How can an antibody hold a surface made mostly of loops, where charged and polar groups lie among aromatic and aliphatic side chains? It has to cover the nonpolar patches while offering partners to the polar groups it shields from water. That is the problem at this site on a Streptomyces protein of the glyoxalase/bleomycin resistance protein/dioxygenase superfamily.

Target sequence: MPGMLRIHGTRGRPGTPSRPAPPRPTPNGCGPIAAAGAPADDRFMISGAHVVLYTRDAEADRAFLKDVVGFEHVDAGGGWLIFKLPPAEIAVHPTTGEPQHEVYLMCDDLTHTLTTLEDRGAEISRAITDQGWGLLAAVRLPSGTELPLYEPRHPTAHGDSP

Starting antibody Fv: VH: QVQLQQSGPRLVRPSQTLSLTCAISGDSISSESSYWSWIRQSPSRGLEWLGRTLYAFGWYNDYAVSVKSRITVNPDTSRNQFTLQLNSVTPEDTALYYCARAFSERLLTVGYFDYWGQGTLVTVSS VL: QSALTQPASVSGSPGQSITISCTGTSSDVGSSIYVSWYQQHPDKAPKVLLYENNKRPSGVSSRFSGSKSGNTASLTISGLQAEDQADYHCSSNSIRVPYVFGGGTKLTVL

Here is the predicted structure of the unmutated complex.
């Protein structure tokens, strides 16, 4: 894949055109899911998400995701592991502080998940709390950063409870 | 500026229902970052959280075990207020009642009570 | 009575530092539980001093600080002033209930 375009308002920077066929977008990414009988081409203008965790100890945090959480991965070269996430969703929430992005890992059974992670050496940084819309907790990455987890009690964008 | 204004009777007879209202200005009762609680205070028990209502993908309520069988907290979006109903009161329910907003900067945390109503001293006696 | 135990009273002289403790089980005050502290003057609603163990909301003096070790959270008031005379309450977000309060501590400034 040619390098990703940087969306920043700059002009005249199309990459080398190894051009895919024109996509058939769905009408809206948040709207109705395409009907089962429609031509199956979900080449929406966005094809995925690449989530980056900036850390002061990348080797330790990668090992945690690999060995403690157990994500599948590929090596992009030189030990730069890229982890496969389960299906994901984006939500937008107001803040009065500095804007930020967070990643919450979802699971079907938070109590069981935390017990398993703890048995594999994870530190629980936040005990389970019931927020109504979900059970929430967090573990601490080796770098010291929290990694939130939750068990949703609301409909998810994919229609499944992971 | 968020303000919580309480109203309701100060005297309730035993076995009746205690009913208080908390009117909200400067915020919406359906704000996803805000949790709306009732808390009471007495010399014998100190501060005691009673229950809350919140909006997140629908309305949710939580109640303290000590009053769970007798309490209802209801939001009223059209009036931007929420109410406390505590059934079958006894003299042990005599207390200073507060409504309060809990606010959290992150979804991971439940937050702290940053705005309180003025308090309503409710006496339960015959 | 309260799941969180505080001393009933403490006292100190102006300029001194004092510490108020709040002790509970690991489910109520343990390393993975956040504690908040409230100040309450007579006839007033409580006002938050600290949240998430040691964070201060905007407008709260740096004389108020918090710490936690084991199953005990502590509020320290340095440079004690006459207006610090009040009741102080700890609270936690335990697994079983969203909010649990301590019994309160009356601080007398001598």
């Amino acid at each position: 894949m040619p390098g990703m375009l940087r969306i920043h308002g700059t002009r005249g920077r199309p990459g080398t055109p190894s051009r895919p066929a024109p996509p058939r977008p769905t009408p809206n990414g948040c709207g109705p899911i395409a009907a089962a009988g429609a031509p199956a081409d979900d080449r929406f203008m966005i094809s995925g998400a690449h989530v980056v965790l900036y850390t002061r100890d990348a080797e330790a945090d990668r090992a945690f995701l690999k060995d403690v959480v157990g994500f599948e991965h590929v090596d992009a070269g030189g030990g730069w592991l890229i982890f496969k996430l389960p299906p994901a969703e984006i939500a937008v929430h107001p803040t009065t502080g500095e804007p930020q992005h967070e990643v919450y890992l979802m699971c079907d059974d938070l109590t069981h998940t935390l017990t398993t992670l703890e048995d594999r050496g994870a530190e629980i940084s936040r005990a389970i709390t019931d927020q109504g819309w979900g059970l929430l907790a967090a573990v601490r990455l080796p770098s010291g950063t929290e990694l939130p987890l939750y068990e949703p009690r609301h409909p998810t964008a994919h229609g499944d409870s992971p | 500026q968020v303000q919580l204004q309480q109203s309701g009777p100060r005297l309730v007879r035993p076995s009746q229902t205690l009913s208080l209202t908390c009117a909200i200005s400067g915020d919406s009762i359906s704000s996803e970052s805000s949790y709306w609680s009732w808390i009471r205070q007495s010399p014998s028990r100190g501060l005691e959280w009673l229950g809350r209502t919140l909006y997140a993908f629908g309305w949710y309520n939580d109640y303290a075990v000590s009053v769970k069988s007798r309490i209802t907290v209801n939001p009223d979006t059209s009036r931007n207020q929420f109410t406390l109903q505590l059934n079958s009161v006894t003299p042990e329910d005599t207390a200073l009642y507060y409504c309060a907003r809990a606010f959290s900067e992150r979804l991971l945390t439940v937050g702290y009570f940053d705005y309180w109503g003025q308090g309503t001293l409710v006496t339960v006696s015959s | 009575q309260s799941a969180l135990t505080q001393p009933a009273s403490v006292s100190g002289s102006p300029g001194q530092s004092i510490t108020i403790s709040c002790t509970g089980t690991s489910s109520d005050v343990g390393s993975s539980i956040y504690v908040s502290w409230y100040q309450q003057h007579p006839d007033k609603a409580p006002k938050v001093l600290l949240y998430e163990n040691n964070k201060r909301p905007s407008g709260v003096s740096s004389r108020f600080s918090g710490s936690k070790s084991g199953n005990t959270a502590s509020l320290t008031i340095s440079g004690l002033q006459a207006e610090d005379q009040a009741d102080y309450h700890c609270s936690s977000n335990s697994i079983r209930v969203p909010y649990v309060f301590g019994g309160g501590t009356k601080l007398t400034v001598l």

Binder residues are marked HC (heavy chain) or LC (light chain) and numbered sequentially along each chain; unmarked residues are the target's. Every structure here, and every gain, loss or tie, is computed rather than measured.

What happens when the starting design takes HC F57M, LC S31I and LC S32N?

Predicted binding is weaker, so the start stands. Originally, HC Phe57 lies against Trp133 and His154, LC Ser31 grazes Ser125, and LC Ser32 makes a backbone-to-backbone hydrogen bond with Ala127. The candidate cannot be placed reliably, so which contacts suffer is unknown.

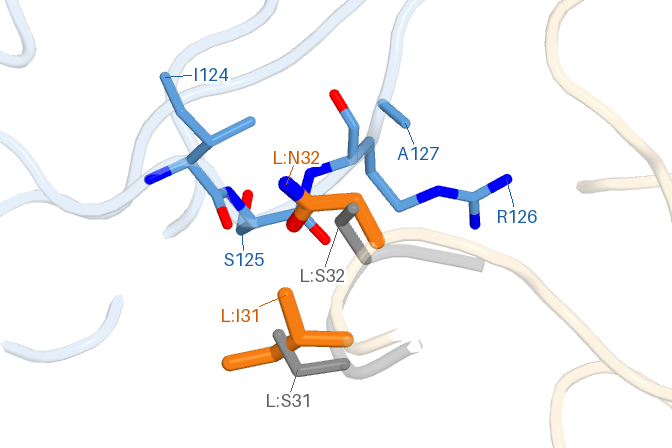
LC S32N and LC S31I are overlaid on the earlier pose near Ile124 to Ala127, with old side chains gray, new ones orange and target residues blue. In every panel, a dashed line is a polar contact in that particular model; the text counts only contacts that most of the models share.

How do HC Y35H, HC A56I and HC G111N fare?

Predicted binding is much stronger, making this the best design so far. HC Ile56 meets Trp133 as the alanine did, plausibly covering more of the ring. HC His35 loses the tyrosine's hydrogen bond to Gln131, while HC Asn111 comes just within reach of that residue. Elsewhere, HC Glu32 engages His93 and Pro94, and HC Phe57 reaches Ala91. No replacement can be credited alone.

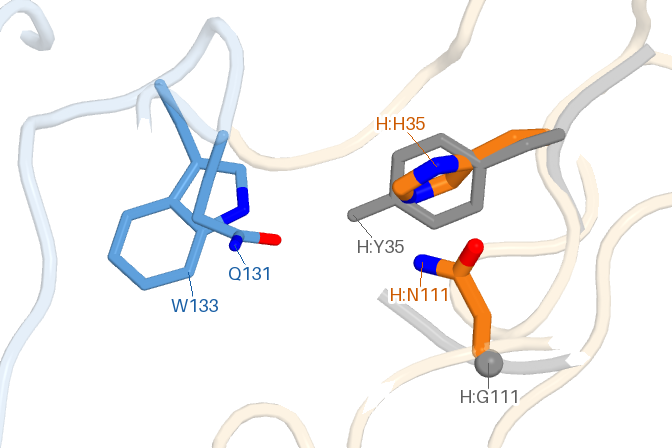
HC Y35H and HC G111N appear with Gln131 and Trp133.

What follows from HC E32R, HC L108F and LC S32L?

By the model, this candidate is far less likely to bind, and it is dropped. HC Leu108 had nestled among Tyr104, Leu136, Pro148 and their neighbours, where a rigid ring may fit poorly. But HC E32R also reverses a charge beside His93, and without a dependable structure the cause stays open.

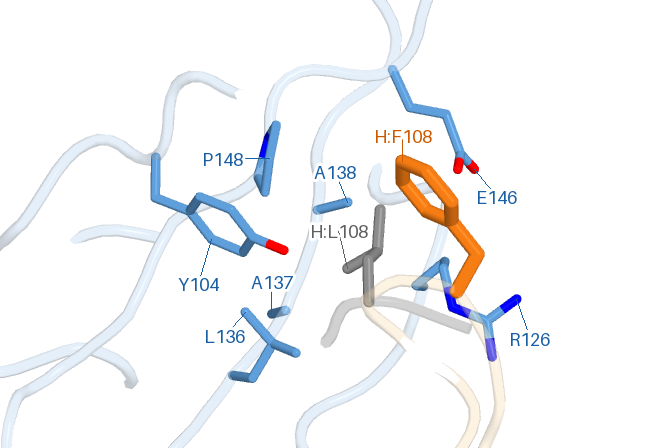
HC L108F is shown with surroundings that include Tyr104, Arg126, Leu136 and Pro148.

What about HC L108W, HC T109R and LC S32R?

Predicted binding is much weaker than for the best design so far. HC Trp108 keeps the backbone hydrogen bonds to Tyr104 and Arg126 but loses the leucine's packing against Arg126 and Ala138. LC Arg32 gains a salt bridge to Glu118, yet the one between LC Glu52 and Arg126 disappears. HC Arg109, like the threonine, only skims Arg126. Added bulk and positive charge may both unsettle that target arginine.

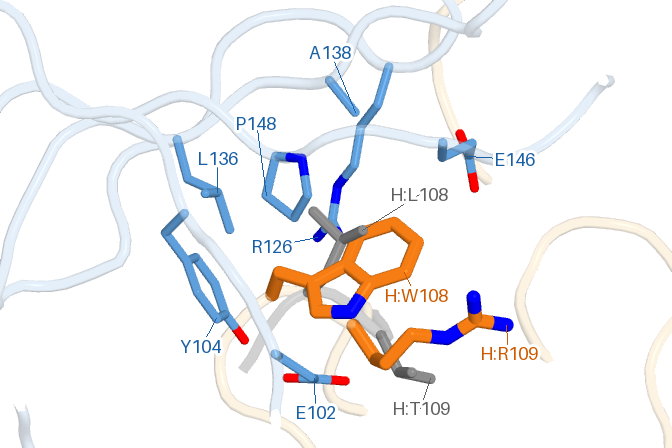
HC L108W and HC T109R are drawn with Tyr104, Arg126, Leu136 and nearby target residues.

Where do HC I29V, HC H35Y and LC S32I lead?

They give stronger predicted binding and are carried forward. The restored HC Tyr35 hydrogen-bonds to Gln131 and Trp133, a plausible advantage over the shorter histidine. LC Ile32 keeps the serine's contacts, and HC position 29 has no lasting contact either way. The pose also shifts: HC Tyr60 bonds to the His154 backbone, while HC Phe57 leaves Ala91 and HC Glu105 loses a hydrogen bond to Thr96.

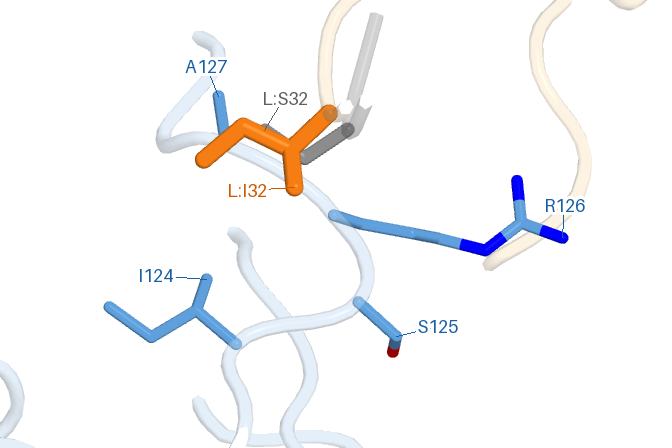
LC S32I sits beside Ile124, Ser125, Arg126 and Ala127.

How does the design respond to HC L54V and HC R106T?

It is less likely to bind, by the model, and neither is kept. HC Thr106 still touches Glu102 but cannot form the arginine's salt bridge, a likely cost. HC Val54 also gives up a faint contact with Trp133, and in the shifted pose LC Tyr34 loses its bond to the Ser125 backbone.

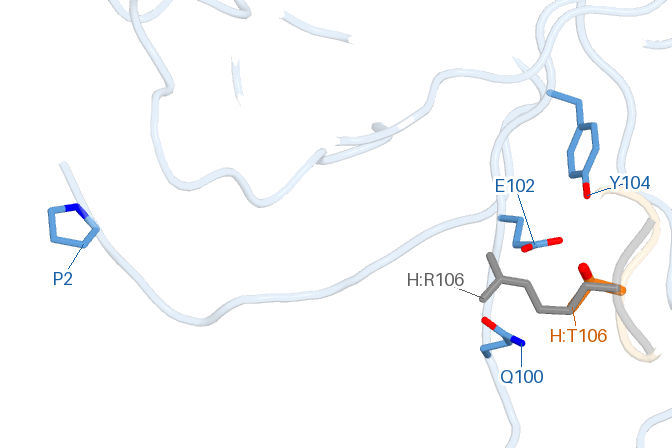
HC R106T is seen with Gln100, Glu102 and Tyr104.

What comes of LC I32S with LC I33V?

Predicted binding is stronger, and this becomes the best design so far. The local contacts hardly explain it: LC Ser32 holds the same stretch from Ile124 to Ala127, and LC Val33 brushes Ala127 as isoleucine did. The benefit may come from a shift in pose, which restores the HC Glu105 bond to Thr96 and brings LC Asn93 against Thr129.

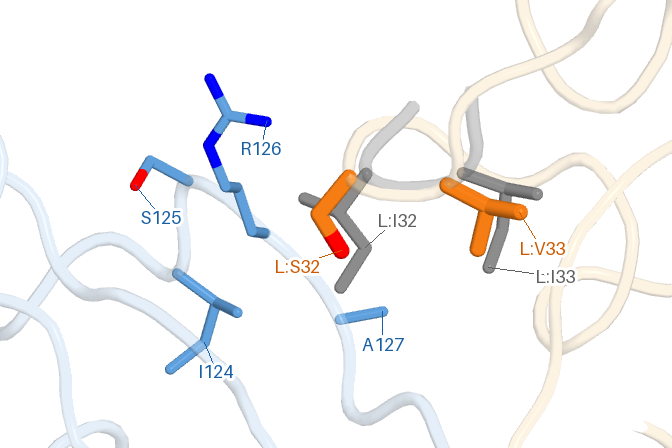
LC I32S and LC I33V appear alongside Ile124 to Ala127.

What is the effect of HC F57I and HC N111Y?

Much weaker predicted binding rules this candidate out. HC Ile57 retains His154 but loses Trp133, suggesting that contact between aromatic rings matters here. HC Tyr111 lacks even the asparagine's light touch on Gln131, and the HC Tyr60 bond to His154 goes too, so the cost may be shared.

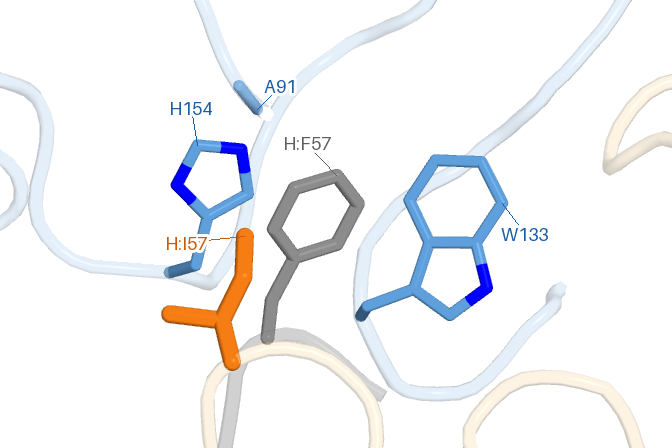
HC F57I is shown with Ala91, Trp133 and His154.

How does a candidate with HC S33I, HC R52G and HC E105G compare?

The model finds it far less likely to bind, and it is set aside. Glycine cannot supply the side-chain hydrogen bonds that HC Arg52 made to the Asp130 backbone or HC Glu105 made to Thr95 and Thr96, and it may loosen the binder's loops. HC Ser33 had only skirted His93 and Pro94. No trustworthy pose emerges to separate these effects.

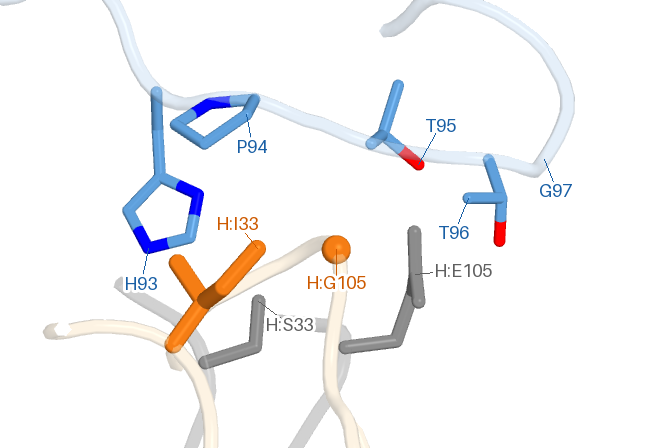
HC E105G and HC S33I are drawn near His93 to Gly97.

And HC L107Q, LC E52D and LC S94G?

Predicted binding is weaker, leaving the best design so far unchanged. HC Leu107 had rested against His93, Tyr104 and Trp133, whereas polar glutamine finds no stable partner. LC Asp52 keeps its charge but loses the salt bridge to Arg126, probably because it is shorter. LC Gly94 sheds only a marginal contact with Asp130.

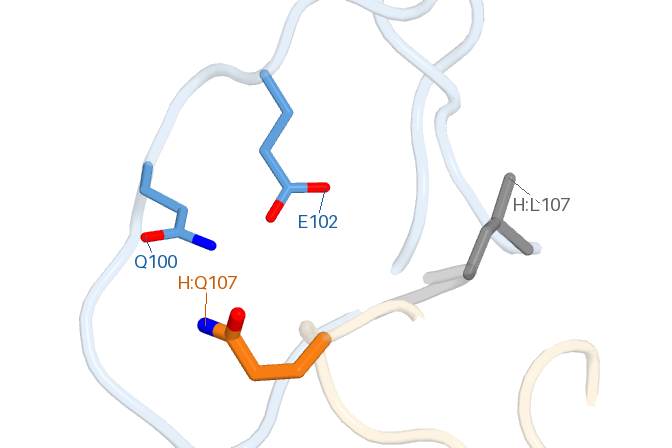
HC L107Q is shown near Gln100 and Glu102, with the old binder overlaid on the new pose.

What do HC L107V, HC N111Q and LC E52W bring?

They make predicted binding much weaker and are discarded. HC Val107 still meets Tyr104 and Trp133 but falls short of His93, and LC Trp52 forfeits the Arg126 salt bridge. HC Gln111 gains a hydrogen bond to Gln131, apparently too little to offset these losses and those of bonds to His154 and Thr96.

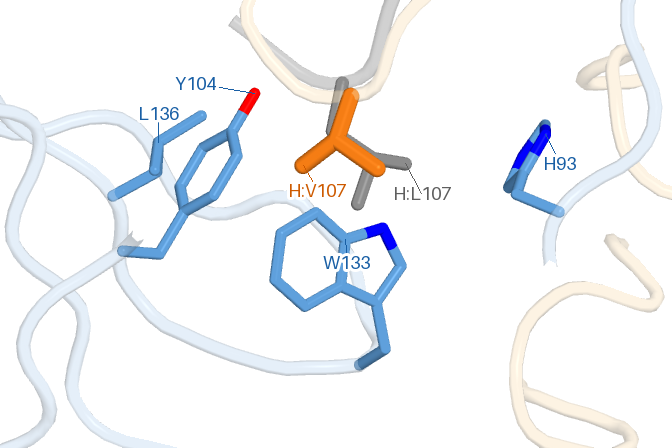
HC L107V appears among His93, Tyr104, Trp133 and Leu136.

What if the replacements are HC I56A, HC L107P and LC S32I?

Binding is far less likely, by the model, so none is retained. Alanine offers Trp133 less surface, and proline removes the leucine's reach while constraining the backbone. LC Ile32 was compatible with an earlier gain, which makes the HC replacements likelier causes, though the candidate's placement is too uncertain to confirm this.

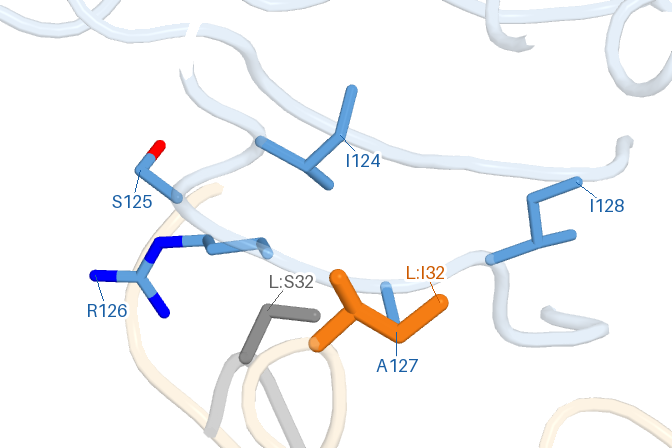
LC S32I is overlaid on the earlier pose beside Ile124 to Ile128.

How does HC E32R do when paired with LC S94N?

Predicted binding is weaker, and the pair is left behind. HC Arg32 keeps the backbone hydrogen bond to His93 but no longer leans on Pro94, while LC Asn94 loses a slight contact with Thr129. These small differences explain little, although the charge reversal may contribute.

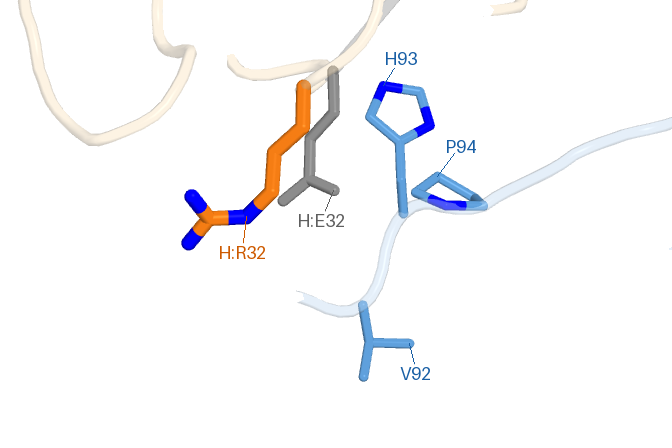
HC E32R is drawn with Val92, His93 and Pro94.

What results from HC Y55L and HC N111H?

Predicted binding is about the same, so the best design so far stays. Neither tyrosine nor leucine at HC position 55 holds a contact with the target. HC His111 turns a glancing contact with Gln131 into a hydrogen bond, perhaps worth little because it replaces bonds to water.

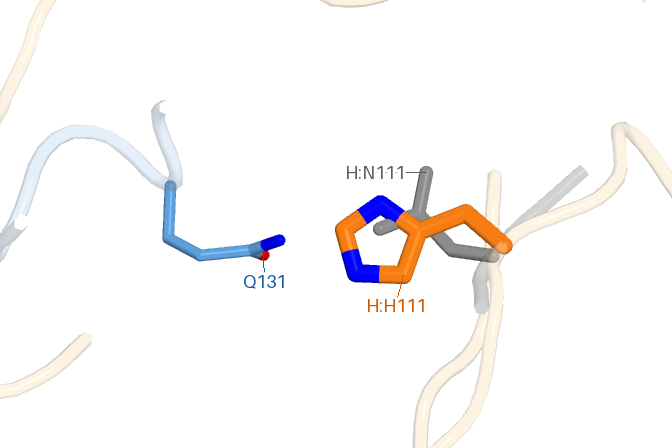
HC N111H is shown beside Gln131.

Which design ranks highest overall? It is the candidate produced by LC I32S and LC I33V, with much stronger predicted binding than the start and a confidently modelled interface. Its net replacements are HC I29V, HC A56I, HC G111N and LC I33V.

Its sequence: VH: QVQLQQSGPRLVRPSQTLSLTCAISGDSVSSESSYWSWIRQSPSRGLEWLGRTLYIFGWYNDYAVSVKSRITVNPDTSRNQFTLQLNSVTPEDTALYYCARAFSERLLTVNYFDYWGQGTLVTVSS VL: QSALTQPASVSGSPGQSITISCTGTSSDVGSSVYVSWYQQHPDKAPKVLLYENNKRPSGVSSRFSGSKSGNTASLTISGLQAEDQADYHCSSNSIRVPYVFGGGTKLTVL

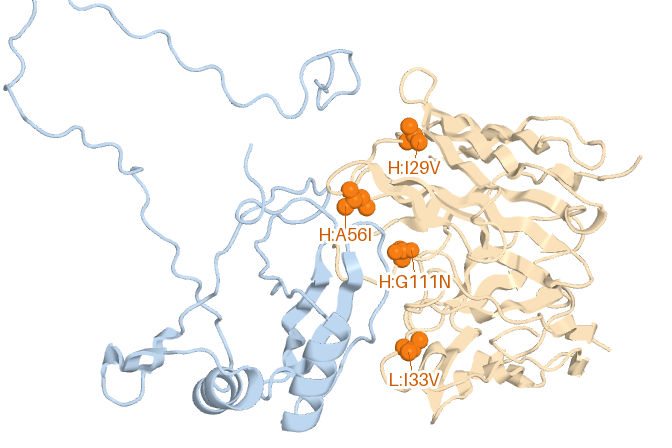
The whole final complex has the target in pale blue, the binder in pale orange and side chains that differ from the start as orange spheres.

What, then, does this target want from a binder? The predictions favor a closely fitted nonpolar centre: HC Leu107 against His93, Tyr104 and Trp133, HC Leu108 against Tyr104, Leu136 and Pro148, and aliphatic HC Ile56 with aromatic HC Phe57 and HC Tyr60 around Trp133.

Around that centre, they favor long charged side chains, with HC Arg106 facing Glu102 and LC Glu52 facing Arg126. Hydrogen bonds come from HC Tyr35 to Gln131 and Trp133, HC Arg52 to the Asp130 backbone, and HC Glu105 to Thr95 and Thr96. LC position 32 bonds to Ala127 through its backbone and accommodates serine or isoleucine.

Because the replacements come in groups, the cautions are inferences. The predictions favor avoiding aromatic bulk at HC position 108, polar or smaller residues at HC position 107, loss of the ring at HC position 57, arginine at HC position 32, and shortening or neutralizing the charged side chains that reach the target.